# Mutational analysis of a nanobody against a DUF416 family protein

The starting design was a 120-residue nanobody (VHH) that laid its CDR2 and CDR3 loops across helices of the target, a DUF416 family protein from Pseudomonadota.

Target sequence: MLKLISEETIARPLSLSANKKVAFMLLLYERMAPELRAFASTEKFDLFCVQRAREEFWRSLTGDSFVSWSQLREDILGAAPDSEVFGSLAASFALNAALVAAEIAGFLADGQDNHILEAIGYARDSLHAKATMEMEGLVYNKLVDDYVEAHPLVQQERRAEEEDVGFLSTMQDPPWSANIVSMLKSRAEAQQSLVATKE

Starting design: EVQLVESGGGLVKPGGSLRLSCAASGFTVSDFLMAWFRQAPGKEREFVSAITRAGITLYADSVKGRFTISRDNAKNSLYLQMNSLRAEDTAVYYCAALDLLSDSFGYDYWGQGTLVTVSS

In silico complex, binder last:
């Protein structure tokens, strides 16, 4: 039991206050958003619903959102890429990004911590799939764990999650000013740039 | 206690089909990244197929179009339907599971394996 989940690694996001948990998941989503946008551009997939949801999530941090979160979650799920239609790795990344957005809406609706665990799971699902497929054609051995764990994108996500918890822990609780939300958006954009340069 | 138990291996002629099963206990298969690997005699273990938490399927190029991974959440089981089998598919097949919320991104749990032999 001690080896399944590190309390230090996963439990730290669960220690955040409710609105900081929203911010954590939104920063997580923003790291995945370039994959969603790339997929949508290639497949001419309509992102309108998910992009509107993203704006409402940011507004929730300033206290300026008045939407039904449970309805928004259902709308996101209905607009998400259908895995039965798309069979590519890019579709997996795009679907997982939409599912993280659905988990943000779910958390805003019911406050249940399981949404955070699900969101982290979807983000890591995408990175592990990418790392696993990069091993195709290589001799695979009992050190698979070391290769996947050393993968640059996996390491970047671990650092971002740890840094975001630490950063958010130093802040006062939301609601936040527009200036603070603008700073968080800039942080998310900087994190996206780091991911893109590894492509 | 987490356990993975493979079954369904056997002897089959080239061009034949087999369906492998992996019964999971101690965790819910839909919460994990699930995969099949195989190891031919004298060779290193290699990736065959995976299914993500969201249900997206991944395949090694060598099996794409011939093998289908699936899961049944009600039976808490993972499957590999293997069609158009070839001699080079002869291997011990392993079911593997990764808890994406653990400290490691590597596969945490492995079954004992089931032998598939494809011979004329």
């Amino acid at each position: 039991m001690l080896k399944l989940i590190s309390e230090e690694t996963i439990a730290r996001p669960l220690s955040l206050s409710a609105n900081k948990k929203v911010a954590f998941m939104l920063l997580l989503y923003e790291r995945m958003a370039p994959e969603l946008r790339a997929f949508a551009s290639t497949e001419k997939f309509d992102l309108f619903c998910v992009q509107r949801a993203r704006e409402e999530f940011w507004r929730s941090l300033t206290g300026d959102s008045f939407v039904s979160w449970s309805q928004l979650r259902e709308d996101i799920l209905g607009a998400a890429p259908d895995s039965e239609v798309f069979g590519s790795l890019a579709a997996s990344f795009a679907l997982n990004a939409a599912l993280v957005a659905a988990e943000i809406a779910g958390f805003l609706a019911d406050g249940q911590d399981n949404h955070i665990l699900e969101a982290i799971g979807y983000a890591r699902d995408s990175l592990h799939a990418k790392a696993t497929m990069e091993m195709e054609g290589l001799v695979y051995n009992k050190l698979v764990d070391d290769y996947v764990e050393a993968h640059p994108l996996v390491q970047q996500e671990r650092r971002a999650e740890e840094e975001d918890v630490g950063f958010l822990s130093t802040m006062q609780d939301p609601p936040w000013s527009a200036n603070i939300v603008s700073m968080l958006k800039s942080r998310a954009e900087a994190q996206q740039s780091l991911v893109a340069t590894k492509e | 206690e987490v356990q993975l138990v493979e079954s369904g291996g056997g002897l089959v002629k080239p061009g034949g089909s087999l369906r492998l099963s992996c019964a999971a206990s101690g965790f819910t298969v839909s919460d994990f990244l699930m995969a099949w690997f195989r190891q031919a005699p004298g060779k290193e273990r290699e990736f065959v197929s995976a299914i993500t938490r969201a249900g997206i399927t991944l395949y090694a190029d060598s099996v794409k179009g011939r093998f289908t991974i699936s899961r049944d959440n009600a039976k808490n089981s993972l499957y590999l339907q293997m069609n158009s089998l070839r001699a080079e598919d002869t291997a011990v097949y392993y079911c593997a599971a990764l808890d994406l919320l653990s400290d490691s991104f590597g596969y945490d749990y492995w079954g004992q394996g089931t032998l598939v032999t494809v011979s004329s």

Binder CDR2 engaged target Glu118 and Asp125, CDR3 gathered around target Arg124 and His128, and the framework met a target loop at Val139 and Tyr140. Numbering is sequential along each chain and follows no antibody scheme. All structures and changes in binding were predicted, not measured.

## 1. Val29→Ile, Ser30→Arg, Tyr107→Phe

These mutations were expected to weaken binding greatly. Binder Tyr107 had rested against target His128, while positions 29 and 30 had made no stable contact. The variant could not be placed reliably, leaving the cause unresolved, and the starting sequence remained the working design.

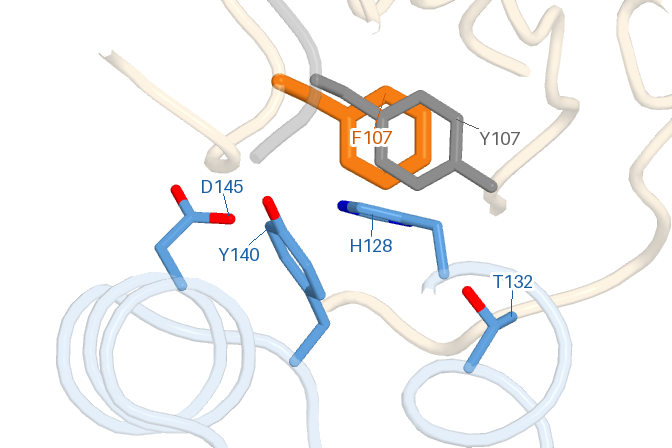
Tyr107→Phe, with the old side chain gray, the new one orange, and target His128, Thr132, Tyr140 and Asp145 blue. Dashes in these pictures mark polar contacts in a single prediction; the text follows the consensus of the predictions, so the two can differ.

## 2. Leu33→Ser

With Leu33→Ser, predicted binding improved, and the mutation was kept. This CDR1 leucine had packed against target His128, whereas serine only grazed His128 and Asp125. Binder Ala54 gained contact with Asp125, suggesting that the smaller residue let CDR2 settle closer.

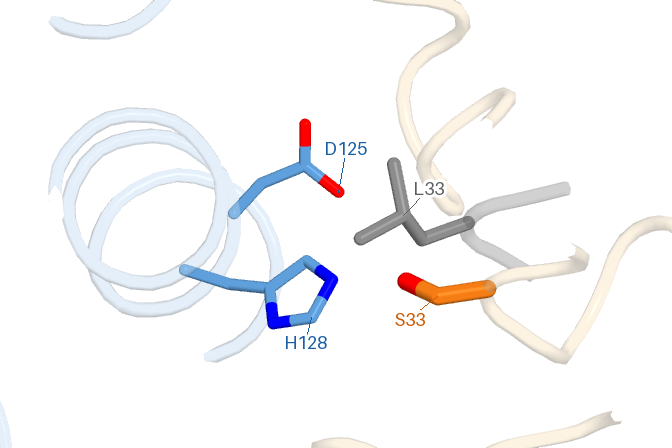
Leu33→Ser beside target Asp125 and His128.

## 3. Leu58→Asp, Ser104→Thr, Phe105→Leu

In this variant, predicted recognition was far poorer than in the working design, and no reliable pose emerged. Binder Leu58 had covered target Ala129, Thr132 and Met133, and binder Phe105 a patch including Val148 and Val154. Burying a charge at position 58 may have been costly, but its effect was not isolated.

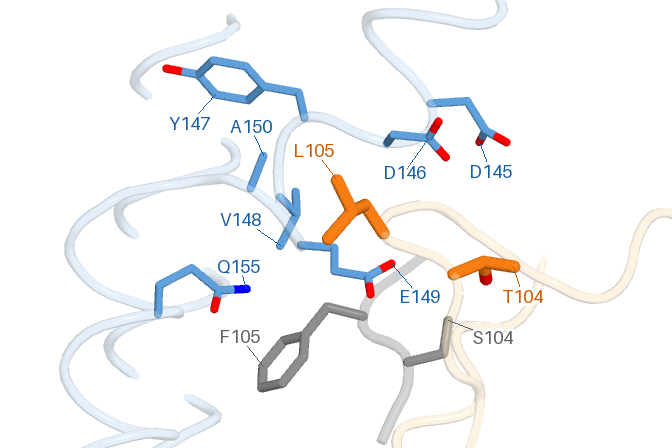
Phe105→Leu and Ser104→Thr, superimposed on the earlier pose, near target Asp145, Val148 and Glu149.

## 4. Thr52→Tyr, Asp103→Gly

The binder carrying this pair outperformed the working design in predicted binding and replaced it. In CDR2, Thr52 had contacted only target Asp125; tyrosine extended over His128 and Ala129 and hydrogen-bonded to His128. In CDR3, position 103 exchanged a hydrogen bond to target Thr9 for a backbone bond to Arg158. The ring's broader coverage plausibly helped, although either mutation could have contributed.

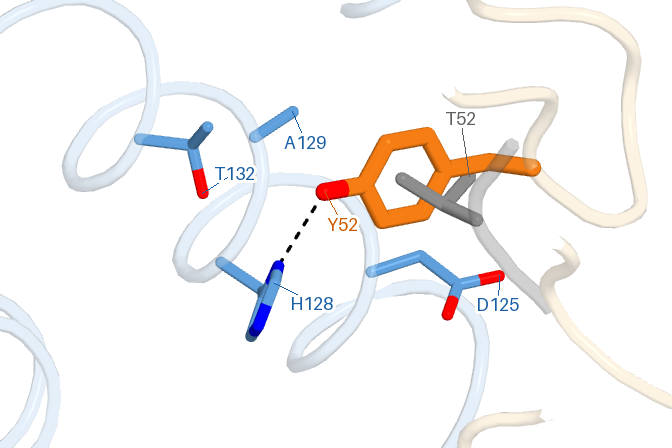
Thr52→Tyr with target Asp125, His128, Ala129 and Thr132.

## 5. Leu98→Ile, Ser102→Phe, Gly103→Glu

These CDR3 mutations were expected to leave binding about the same and were not kept. Glu103 preserved the backbone bond to target Arg158 and added packing there and at Thr9. However, Ile98 loosened against target His128, and Phe102 only brushed the surface, so small gains and losses may have cancelled.

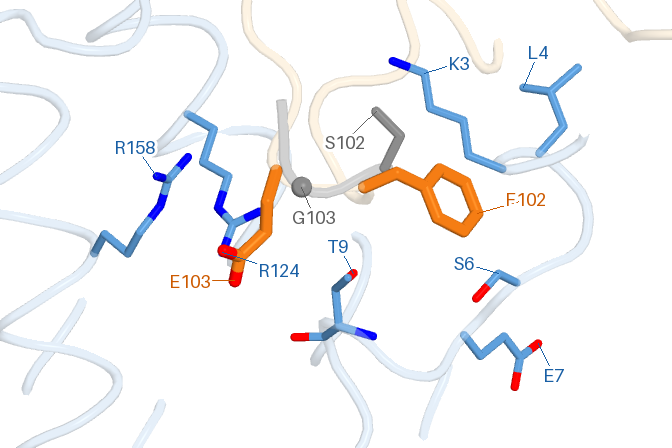
Gly103→Glu and Ser102→Phe near target Ser6, Thr9 and Arg158.

## 6. Arg53→Met, Leu58→Asn, Phe105→Ile

With these mutations, predicted binding deteriorated sharply, and the binder's position became uncertain. Binder Arg53 had formed salt bridges with target Glu118 and Asp125, which neutral methionine cannot make. Because the nonpolar residues at 58 and 105 changed too, the loss could not be assigned to one site.

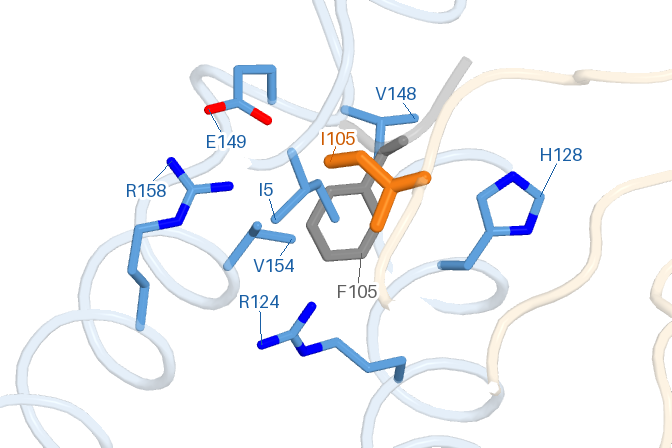
Phe105→Ile among target Arg124, His128, Val148 and Val154.

## 7. Ser104→Arg

In the Ser104→Arg variant, predicted recognition roughly equalled that of the working design, so serine stayed. Arginine replaced glancing CDR3 contacts with a salt bridge to target Asp145. The cost of desolvating and ordering a long charged side chain may have offset that attraction.

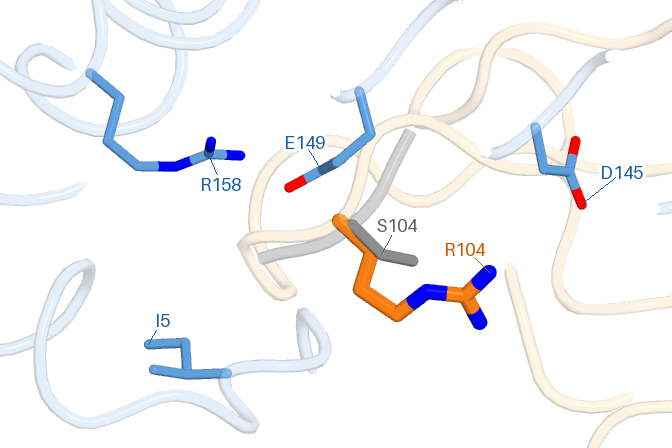
Ser104→Arg near target Asp145, Glu149 and Arg158.

## 8. Asp99→Asn, Leu100→Phe

The binder carrying this CDR3 pair approximately matched the working design in predicted binding and was set aside. Like leucine, Phe100 lay against target Arg124, Asp125 and His128, but the backbone hydrogen bond to Arg124 disappeared. Binder Leu101 lost packing and Asn99 found no stable partner, so the larger ring apparently offered no net advantage.

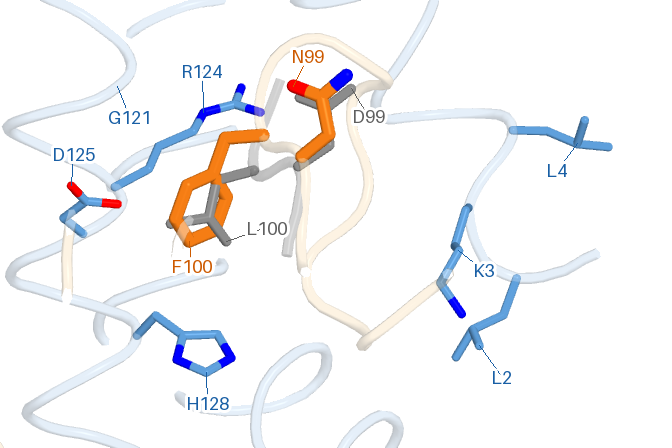
Leu100→Phe and Asp99→Asn with target Lys3, Leu4, Arg124 and His128.

## 9. Tyr52→Thr, Leu100→Asp, Gly103→Trp

This combination was expected to weaken binding severely, and it gave no dependable complex. It removed the tyrosine from target His128, introduced a carboxylate where Leu100 had touched acidic target Asp125, and added bulk near target Arg158. Any of these could have been responsible.

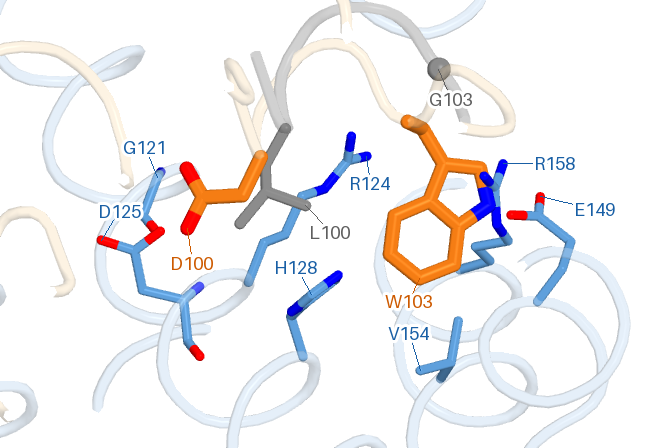
Gly103→Trp and Leu100→Asp, superimposed on the earlier pose, near target Arg124, Asp125 and Arg158.

## 10. Asp99→Arg, Leu101→Tyr, Phe105→Asp

With these CDR3 mutations, computed binding fell far below that of the working design. Asp105 lost phenylalanine's extensive packing and merely skimmed target Asp145, perhaps repelled by nearby acids. Tyr101 kept target Ile10 and Leu117 but lost Ile120, and Arg99 made no lasting contact. Backbone bonds to target Arg124 and Arg158 also vanished, suggesting wider disruption of the loop.

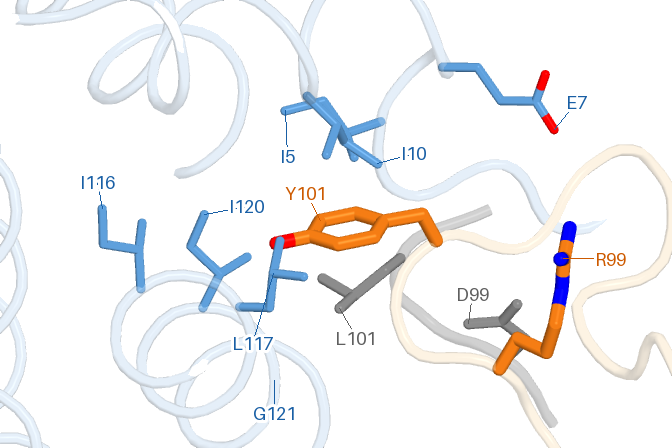
Leu101→Tyr and Asp99→Arg with target Ile10, Leu117 and Ile120.

## 11. Leu58→Met

In the Leu58→Met variant, predicted recognition was poorer than in the working design. Methionine retained target Ala129, Thr132 and Met133 but lost Leu89, while binder Ile56 lost target Phe93. This single CDR2 mutation suggested that leucine's branched shape mattered as well as its hydrophobicity.

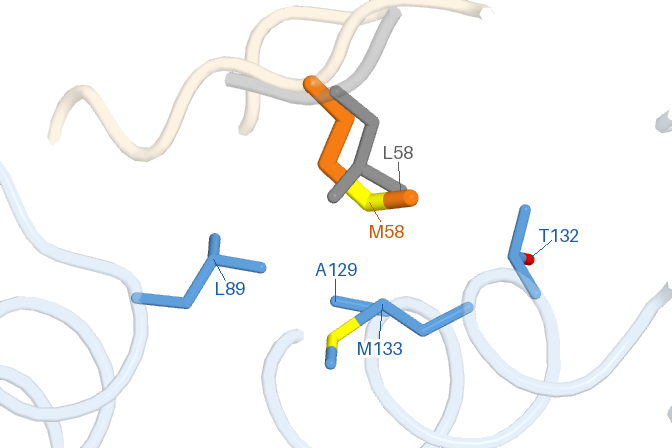
Leu58→Met with target Leu89, Ala129, Thr132 and Met133.

## 12. Ile56→Leu, Asp99→Asn, Phe105→Ser

The binder carrying these mutations surpassed the working design in predicted binding, and all three were kept. Leu56 added target Leu89 to its CDR2 contacts. Asn99, unengaged in step 8, now hydrogen-bonded to the backbone of target Lys3 and lay against Leu4. Ser105 surrendered much of the ring's packing but made a side-chain hydrogen bond to target Glu149. An aromatic residue there was thus dispensable in this combination, although the source of the gain was not isolated.

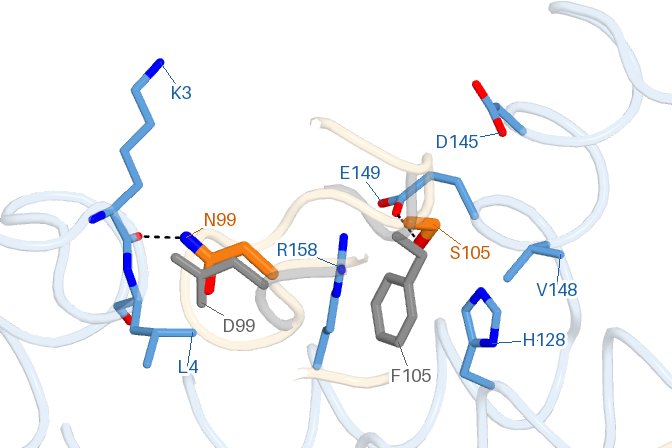
Phe105→Ser and Asp99→Asn with target Lys3, Leu4, His128 and Glu149.

## 13. Ser33→Leu, Leu98→Gly, Gly106→Ser

These mutations were expected to improve binding and were carried forward together. Where Gly106 in CDR3 had hardly reached the target, serine hydrogen-bonded to both His128 and Asp145. Binder position 98 gave up its packing against His128, and position 33 its hydrogen bond to target Asp125. The new hydroxyl bridge may have outweighed those losses, possibly using space freed by Gly98.

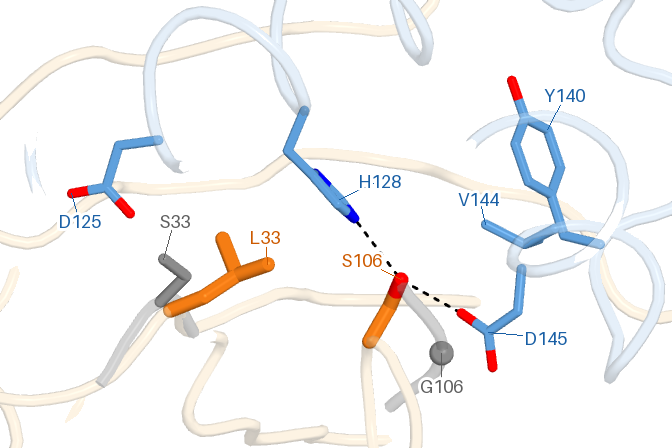
Gly106→Ser and Ser33→Leu with target Asp125, His128 and Asp145.

## 14. Tyr52→Thr, Ser106→Thr

With this pair, predicted binding deteriorated greatly, and no trustworthy pose was found. Both replaced residues had hydrogen-bonded to target His128. Threonine lacks tyrosine's reach at 52, and its extra methyl group may have crowded position 106, but these effects could not be separated.

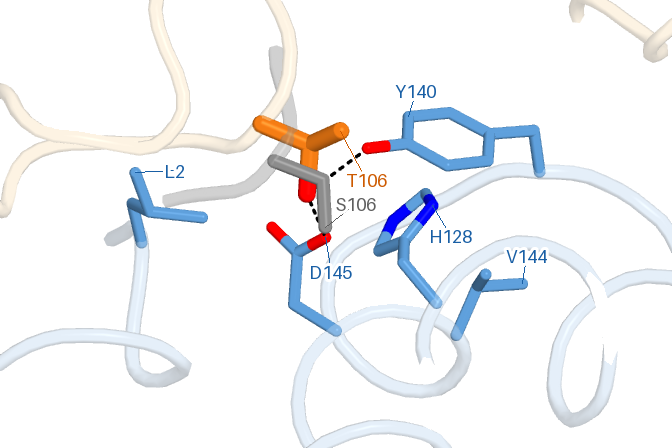
Ser106→Thr near target His128, Tyr140, Val144 and Asp145.

## 15. Tyr52→Thr, Gly98→Leu, Ser106→Gly

In this variant, predicted recognition was far poorer than in the working design, with no well-defined complex. The mutations removed the binder hydroxyl groups that had bonded to target His128. Yet all three restored starting residues, so their effect apparently depended on context, perhaps because binder Phe105 no longer supported that region.

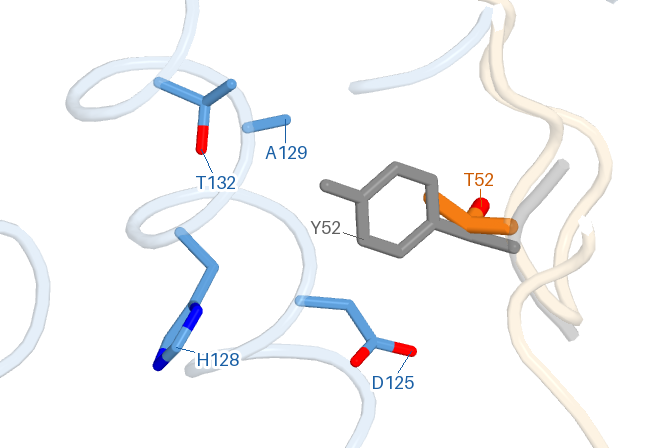
Tyr52→Thr beside target Asp125, His128 and Ala129.

## 16. Arg53→Gln, Leu58→Ser, Ser106→Asn

The binder carrying these mutations underperformed the working design in predicted binding. Gln53 hydrogen-bonded to target Glu118 but lacked arginine's salt bridges, and Ser58 retained only target Met133 from leucine's patch. Asn106 kept the hydrogen bond to target His128 but lost the side-chain bond to Asp145. Each loss may have contributed.

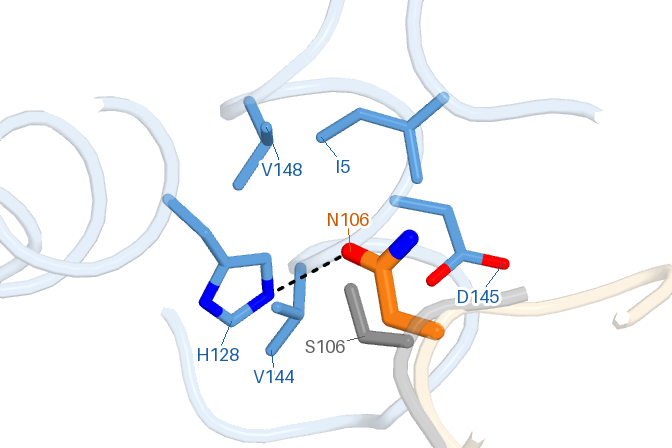
Ser106→Asn near target His128, Val144 and Asp145.

## Final design and interface requirements

The design from step 13 was the best overall, with predicted binding far better than at the start. It carried Thr52→Tyr, Ile56→Leu, Leu98→Gly, Asp99→Asn, Asp103→Gly, Phe105→Ser and Gly106→Ser, and its interface was modelled with confidence.

Final design: EVQLVESGGGLVKPGGSLRLSCAASGFTVSDFLMAWFRQAPGKEREFVSAIYRAGLTLYADSVKGRFTISRDNAKNSLYLQMNSLRAEDTAVYYCAAGNLLSGSSSYDYWGQGTLVTVSS

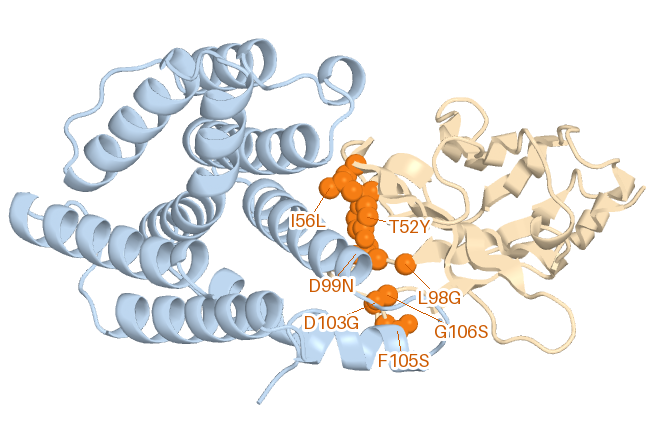
The final complex, with the target pale blue, the binder pale orange, and side chains that differ from the start as orange spheres.

The predictions favored surrounding target His128 with side chains that both pack and hydrogen-bond: tyrosine at binder position 52, and a small serine at 106 that also reaches target Asp145. They favored a positive charge at 53, facing target Glu118 and Asp125. Leucine suited the nonpolar surfaces, with 56 and 58 spanning target Leu89, Phe93, Ala129 and Met133, and 100 and 101 lying along target Leu117, Ile120 and Arg124. Framework Phe37, Glu44 and Arg45 held the target loop at Val139 and Tyr140 but were never varied.

The predictions disfavored methionine at 58. On the weaker evidence of combined mutations, they also disfavored polar residues at 58, neutral residues at 53, aspartate at 100 or 105, and a return to threonine at 52. Variants adding a salt bridge at 104 or phenylalanine at 100 or 102 brought no predicted benefit.